# Nanobody substitutions against a Gracilibacillus thioredoxin family protein

The target was a thioredoxin family protein from Gracilibacillus: MEELKEKTWNILNGEKAIIFIYTPFCATCQLAEKMIHIIEQENQSRVIYQMNASFYPDFMADNKIESVPALVFWDGARVQDKIYAMESVTKLFNIIGEWEQKWSISQ

The starting nanobody, numbered sequentially along its chain, was: QVQLVESGGALVQPGGSLRLSCAASGFTVSRFAARWYRQAPGKEREWVAGMNSSGKYISYEDSVKGRFTISRDDARNTVYLQMNSLKPEDTAVYYCNVFDMRQYWGQGTQVTVSS

Structure prediction before any mutation:
Amino acid sequence: MEELKEKTWNILNGEKAIIFIYTPFCATCQLAEKMIHIIEQENQSRVIYQMNASFYPDFMADNKIESVPALVFWDGARVQDKIYAMESVTKLFNIIGEWEQKWSISQ
Amino acid sequence: QVQLVESGGALVQPGGSLRLSCAASGFTVSRFAARWYRQAPGKEREWVAGMNSSGKYISYEDSVKGRFTISRDDARNTVYLQMNSLKPEDTAVYYCNVFDMRQYWGQGTQVTVSS
Repeated sequence: MEELKEKTWNILNGEKAIIFIYTPFCATCQLAEKMIHIIEQENQSRVIYQMNASFYPDFMADNKIESVPALVFWDGARVQDKIYAMESVTKLFNIIGEWEQKWSISQ
Repeated sequence: QVQLVESGGALVQPGGSLRLSCAASGFTVSRFAARWYRQAPGKEREWVAGMNSSGKYISYEDSVKGRFTISRDDARNTVYLQMNSLKPEDTAVYYCNVFDMRQYWGQGTQVTVSS
């Protein structure tokens, strides 16, 4: 996953993205990260960003992201959809696939 | 097929200029955010410049800001990197990248800045 930085956030204005939200030393975040890594290896053209929630308190509050880990869909202006239940690789893969299809330019 | 092809890499003296091109085929490049990366020998690939799909938001890595300009020609389906005031530390393979939840890479073009 690519870590979000100030300059990456600037380019995401008007762009769709999938973002994994975590904090350091979070055991459930570490498990979710491993699941997302498996999904990335399945298709290396897939881009999933990661964001340390500790550096972005306003983003968390503005988008009502109430816990970590979270996986969110950024529509270019706001978080459009979010999940907190990182249950399995299969469920995460299906949700990511649904977001990619629903929000793809080439529908 | 989706394809990106970089060109314009060359050997150039310090202080010189180059224009890199990234020609897209199989898709409309302006529907994606565009990025330039570079990789020097023995180093990790680093982000250099980016532009969102509308072209409204543009950002540069600090060491190239004011010297490099990303742009796009929608009629030619091509992304550019204008590189001015080139320095030896700019020596790298330059890669074009586009993304919209998925990403595509070009093959790279070599830029060498040497006396």

Every structure and binding effect described here was computed rather than measured.

## CDR2 and its neighbours

Trial 1 changed the starting design, the first reference, by I58Q. In CDR2, I58 had hydrogen-bonded through its backbone to target N10. What followed for predicted binding was impairment. No reliable pose emerged, and a contact made by the backbone alone did not explain why the side chain mattered.

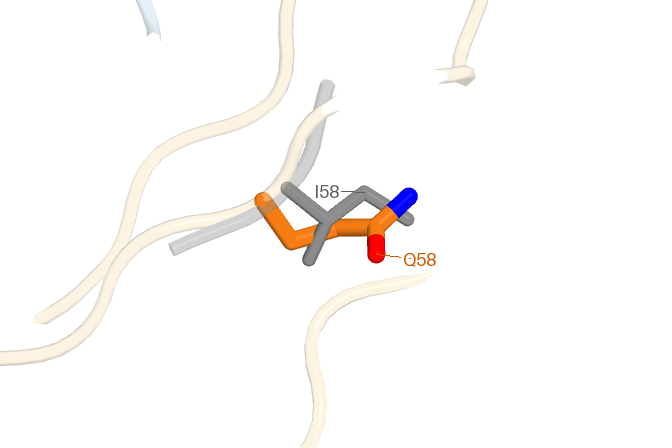
I58Q, with the old side chain in gray and the new in orange; target residues, blue in the close-ups, are too distant to appear here. Here and below, any dashes link polar atoms that lie close in one sampled model; the text follows the consensus of the predictions, so the two can differ.

Trial 2 combined R31L and R35V in CDR1 with Y57L in CDR2. R31 had rested against target I105, R35 had formed a salt bridge with target E2 and a hydrogen bond with Y49, and Y57 had lain against target N10 and N13. Predicted affinity went down, and the complex could not be placed with confidence. Valine could not supply R35's polar bonds, but any of the substitutions might have been responsible.

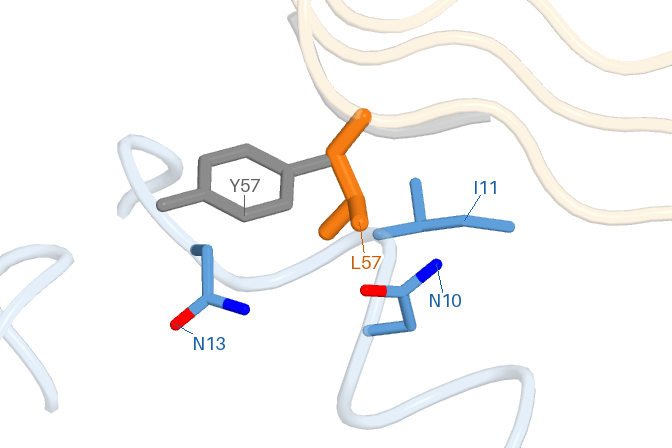
Y57L, overlaid on the reference pose, with target N10, I11 and N13.

Trial 3 made G50D in CDR2, where glycine had only grazed target I11. The variant lost predicted affinity and had no dependable pose. Aspartate probably crowded a tight space and put a charge beside a hydrophobic side chain.

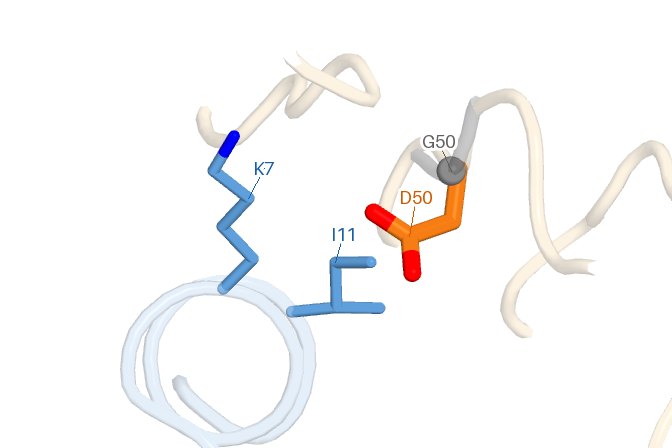
G50D, overlaid on the reference pose, with target K7 and I11.

## CDR3 and the target's hydrophobic patch

Trial 4 changed the binder by A33I in CDR1 and M101F and R102I in CDR3. A33 had touched target E15. M101 had packed against target K16, I18, F73, W99 and E100, with a backbone hydrogen bond to V47. R102 had hydrogen-bonded to target S45 and paired with E100, but lay near the like charge of R46. The predicted result was enhanced binding, and this variant became the reference.

I33 still touched target E15. F101 kept the backbone bond and exchanged target W99 for A17 and W103, while I102 lay against target S45 and R46. Binder R35 lost its bond to target Y49, and binder D100 moved away from the like charge of target E15. Added hydrophobic packing and less repulsion may have helped, though no single substitution could be credited.

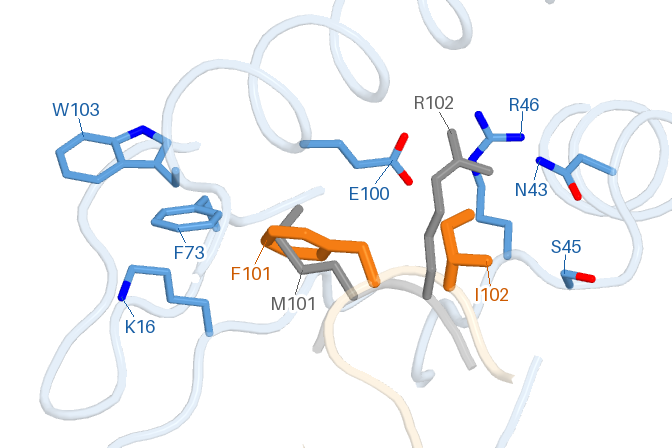
M101F and R102I with target K16, N43, S45, R46, F73, E100 and W103.

Trial 5 made F101Q, replacing the ring that sat among target I18, F73 and W103. Predicted affinity fell sharply, leaving no trustworthy pose. A polar amide was probably costly to bury among these hydrophobic residues.

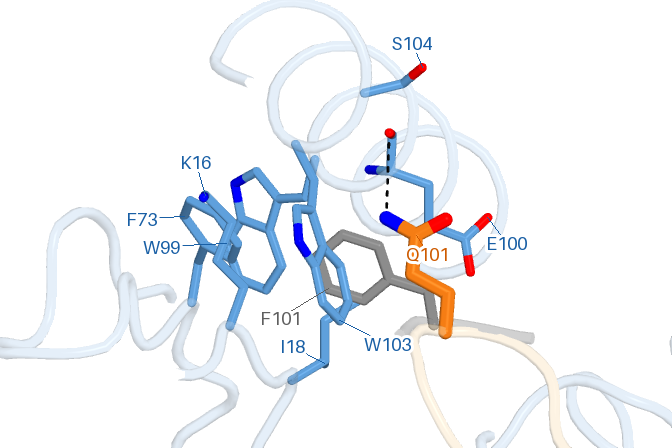
F101Q with target K16, I18, F73, W99, E100, W103 and S104.

## Contacts with the target's two ends

Trial 6 made S59D in CDR2. Serine had touched target K7 and hydrogen-bonded to its backbone and to N10. The variant kept about the same predicted affinity and was not adopted. D59 retained the N10 bond, touched target I11 and replaced the bond to K7's backbone with a salt bridge. Binder K65 also came near target K7, so repulsion and the lost bond may have offset the new pairing.

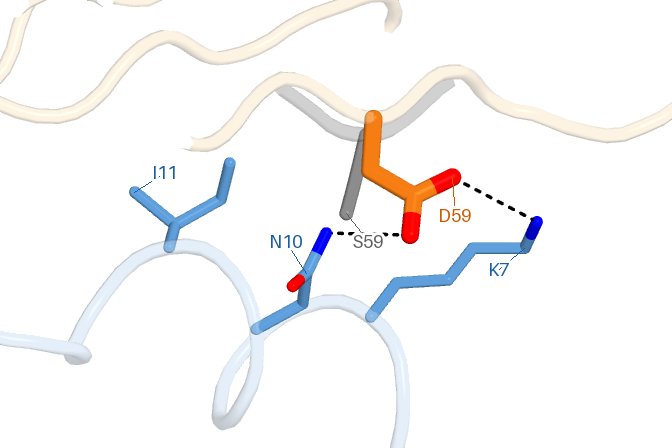
S59D with target K7, N10 and I11.

Trial 7 changed the binder by R31Y, where arginine now only brushed target I105 and S106. There was no net effect on predicted binding, and the reference stood. Tyrosine packed against I105, but a contact so near the target's chain end was perhaps too peripheral to matter.

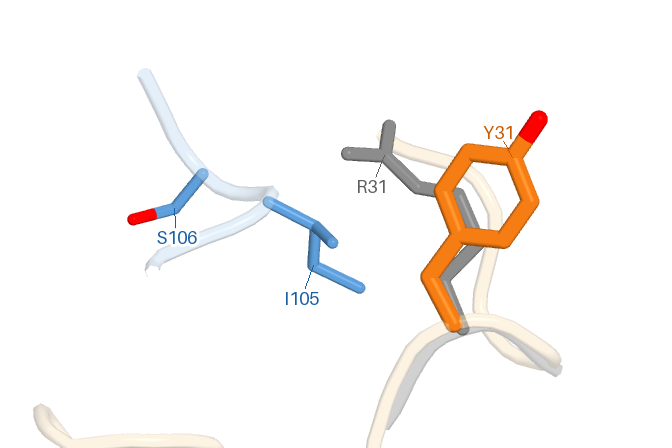
R31Y with target I105 and S106.

## Position 101 and the CDR2 loop

Trial 8 made F101I. The phenylalanine had contacted target K16, A17, I18, F73, E100 and W103, and its backbone had bonded to V47. Predicted affinity rose sharply, making this the new reference. I101 lost the I18 contact and the backbone bond but reached target S104. Next door, binder D100 gained a salt bridge with target K16 and a hydrogen bond to the backbone of I105. The smaller, branched hydrophobe seemingly let the whole loop settle more favorably.

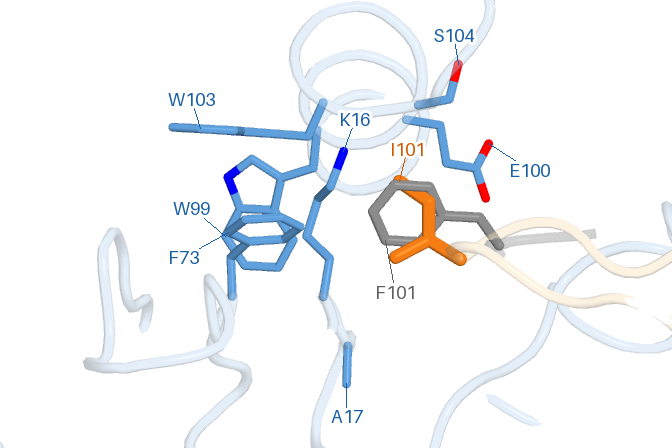
F101I with target K16, A17, F73, W99, E100, W103 and S104.

Trial 9 combined R31S, Y57M and I101V. R31 had lain against target I105, Y57 against target N10 and N13, and I101 in the patch around target F73 and W103. The variant lost much of its predicted affinity, and no convincing pose was found. Valine may have underfilled the patch, although its effect could not be separated from the others.

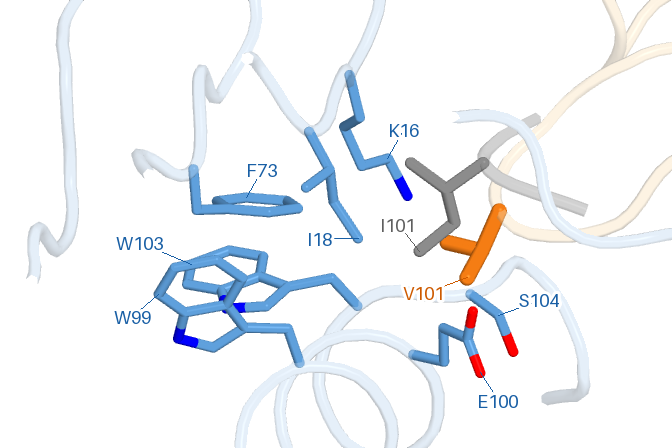
I101V, overlaid on the reference pose, with target K16, I18, F73, W99, E100, W103 and S104.

Trial 10 changed the binder by I101T alone, at the same contact with target F73 and W103. Predicted binding was severely impaired, with no reliable pose. Threonine branches like isoleucine but is shorter and carries a hydroxyl. Together with glutamine, it suggested that this site needed nonpolar bulk.

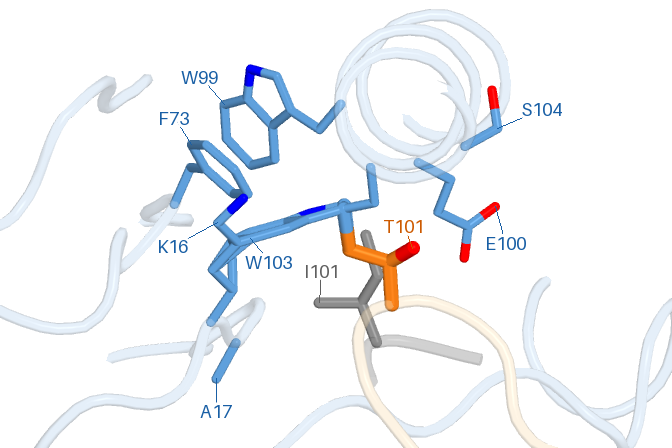
I101T with target K16, A17, F73, W99, E100, W103 and S104.

Trial 11 combined S53G, S54R and Y57I in CDR2. S53 had hydrogen-bonded to target E15 through both backbone and side chain, S54 had skimmed E15, and Y57 had covered target N10 and N13. Predicted affinity dropped steeply, and the pose became uncertain. Losing the serine hydroxyl or the aromatic ring could have contributed, as could arginine's bulk.

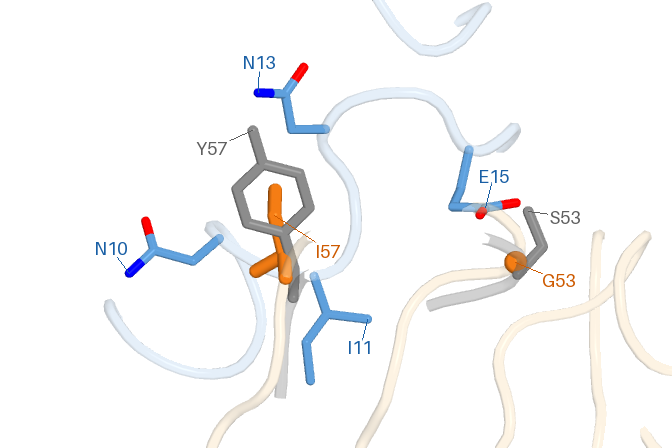
Y57I and S53G with target N10, I11, N13 and E15.

## Around target V47 and I11

Trial 12 made F99V in CDR3, where phenylalanine had packed against target V47 and Y49. The variant gained greatly in predicted affinity and became the reference. V99 touched only V47, and binder D100 lost its salt bridge with target K16. However, binder I33, S59 and framework residue W47 all gained contact with target I11. The large ring had possibly been holding that face of the nanobody away from the target.

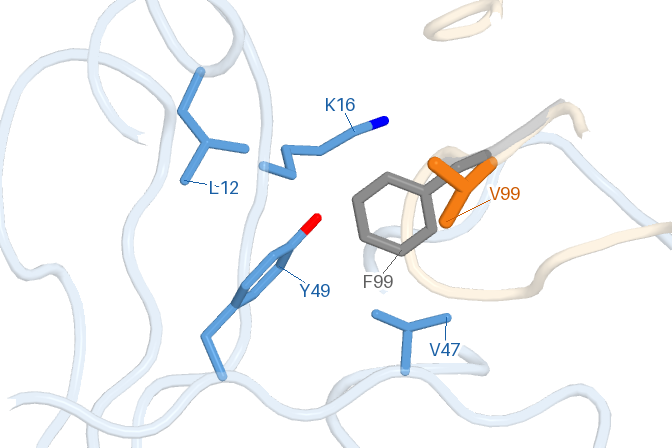
F99V with target L12, K16, V47 and Y49.

Trial 13 changed the binder by Y57F, removing the hydroxyl from the ring that lay on target N10 and N13. Predicted binding showed no net change, so tyrosine stayed. Phenylalanine made the same contacts, while those of binder I101 shifted. The hydroxyl therefore appeared dispensable.

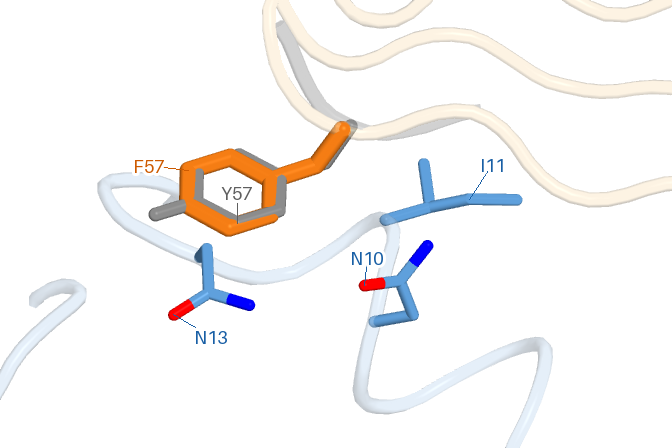
Y57F with target N10, I11 and N13.

Trial 14 combined I33V, Y57F and I102G. I33 had packed against target I11 and E15, Y57 against target N10 and N13, and I102 against target S45 and E100. Predicted affinity went down. F57 kept its contacts, but V33 no longer reached I11 and G102 made only glancing contact with target S45 and V47. Binder I58 also lost its bond to target N10. Since Y57F alone had been neutral, trimming one or both isoleucines was the likelier cause.

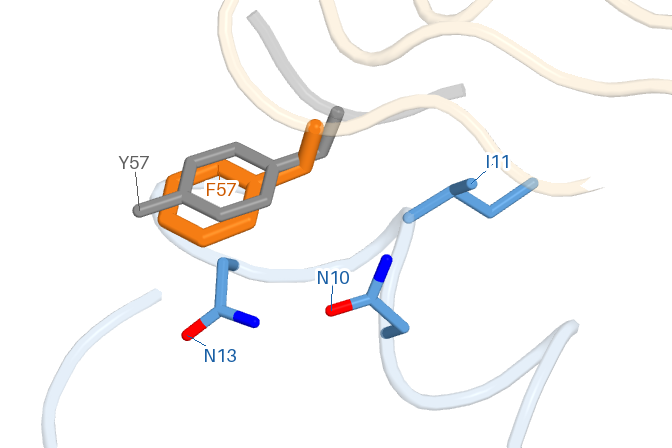
Y57F with target N10, I11 and N13.

Trial 15 made I33D, at the residue spanning target I11 and E15. The variant suffered a large loss of predicted affinity and had no credible pose. Aspartate probably suited neither neighbour, offering little packing to I11 and a like charge to E15.

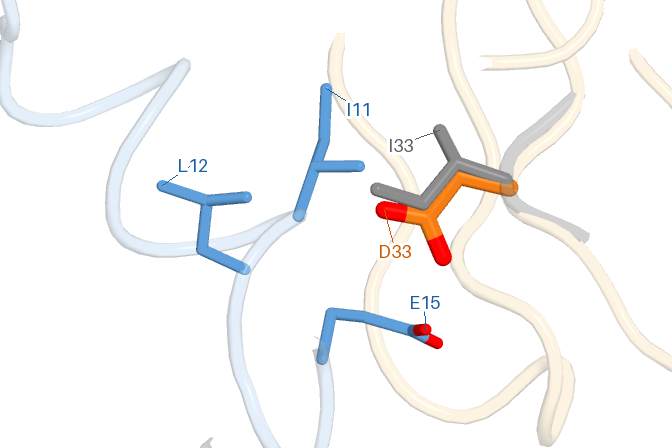
I33D, overlaid on the reference pose, with target I11, L12 and E15.

## Hydrogen bonds of CDR3 and CDR2

Trial 16 changed the binder by I101P. In the current reference, I101 had packed against target K16, I18, F73 and W103 and bonded through its backbone to V47. The predicted consequence was impaired binding. Proline kept the backbone bond but packed only against W103, and binder D100 lost its hydrogen bond to target S104. Although nonpolar, proline's compact ring apparently could not fill the patch.

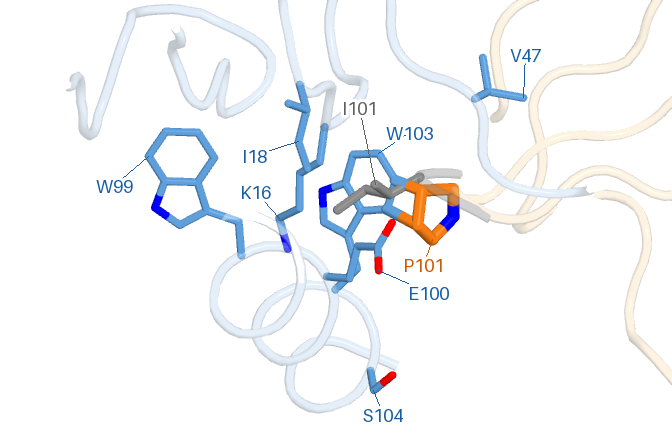
I101P with target K16, I18, V47, W99, E100, W103 and S104.

Trial 17 made S53R, where both backbone and hydroxyl had bonded to target E15. Predicted affinity fell. Arginine kept the backbone bond, formed a salt bridge with E15 and bonded to the backbone of target G14. These contacts did not explain the decline, though fixing a long, flexible side chain in place may have cost more than it returned.

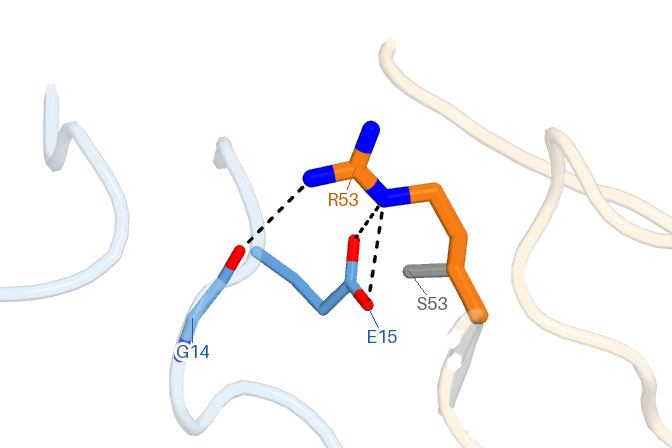
S53R with target G14 and E15.

Trial 18 made D100S in CDR3. Aspartate had lain against target S104 and I105, hydrogen-bonding to S104 and to the backbone of I105. The variant lost a great deal of predicted affinity. Serine made neither bond and touched only target W103, while binder R31 and F32 lost contact with target I105. The aspartate had probably held the target's tail in place against the binder.

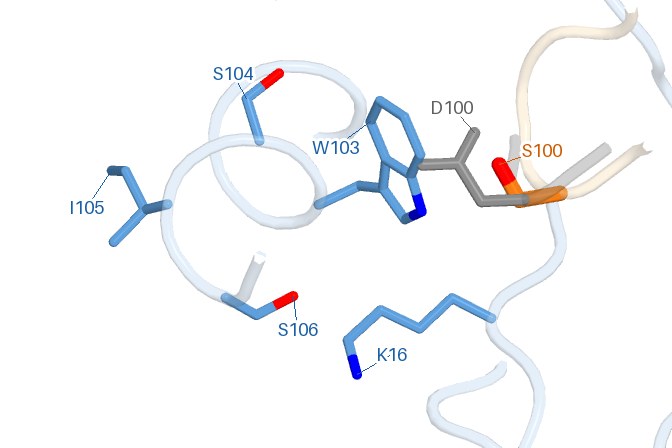
D100S with target K16, W103, S104, I105 and S106.

## What the target asked of a binder

The best design came from trial 12 and carried A33I, F99V, M101I and R102I. It had a confidently modelled interface and far stronger predicted binding than the start: QVQLVESGGALVQPGGSLRLSCAASGFTVSRFIARWYRQAPGKEREWVAGMNSSGKYISYEDSVKGRFTISRDDARNTVYLQMNSLKPEDTAVYYCNVVDIIQYWGQGTQVTVSS

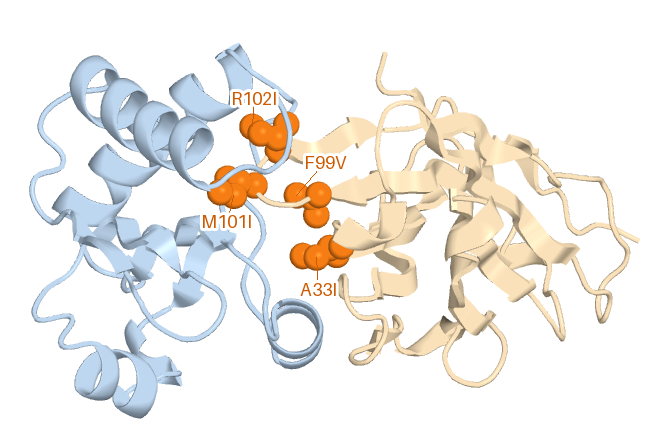
The final complex, with the target pale blue, the binder pale orange and the side chains that differ from the start as orange spheres.

The predictions favored a close hydrophobic fit in CDR3. Binder position 101 did best with isoleucine against target K16, I18, F73 and W103, and worse with phenylalanine, proline or polar residues. Position 99 preferred valine to phenylalanine beside target V47, and position 100 preferred aspartate to serine for bonding to target S104 and I105. Isoleucine at 102 was supported only in combination.

Around target N10 to E15, the predictions favored a hydrophobe at binder position 33, glycine at 50, serine at 53 and isoleucine at 58. Either tyrosine or phenylalanine served at 57, although nonaromatic residues were never tried there alone. Positions 31 and 59 tolerated tyrosine and aspartate, respectively, without benefit.

The changes to avoid were aspartate at binder position 33 or 50, polar side chains at 101, and substitutions made merely to add a salt bridge, since those at 53 and 59 brought no predicted gain.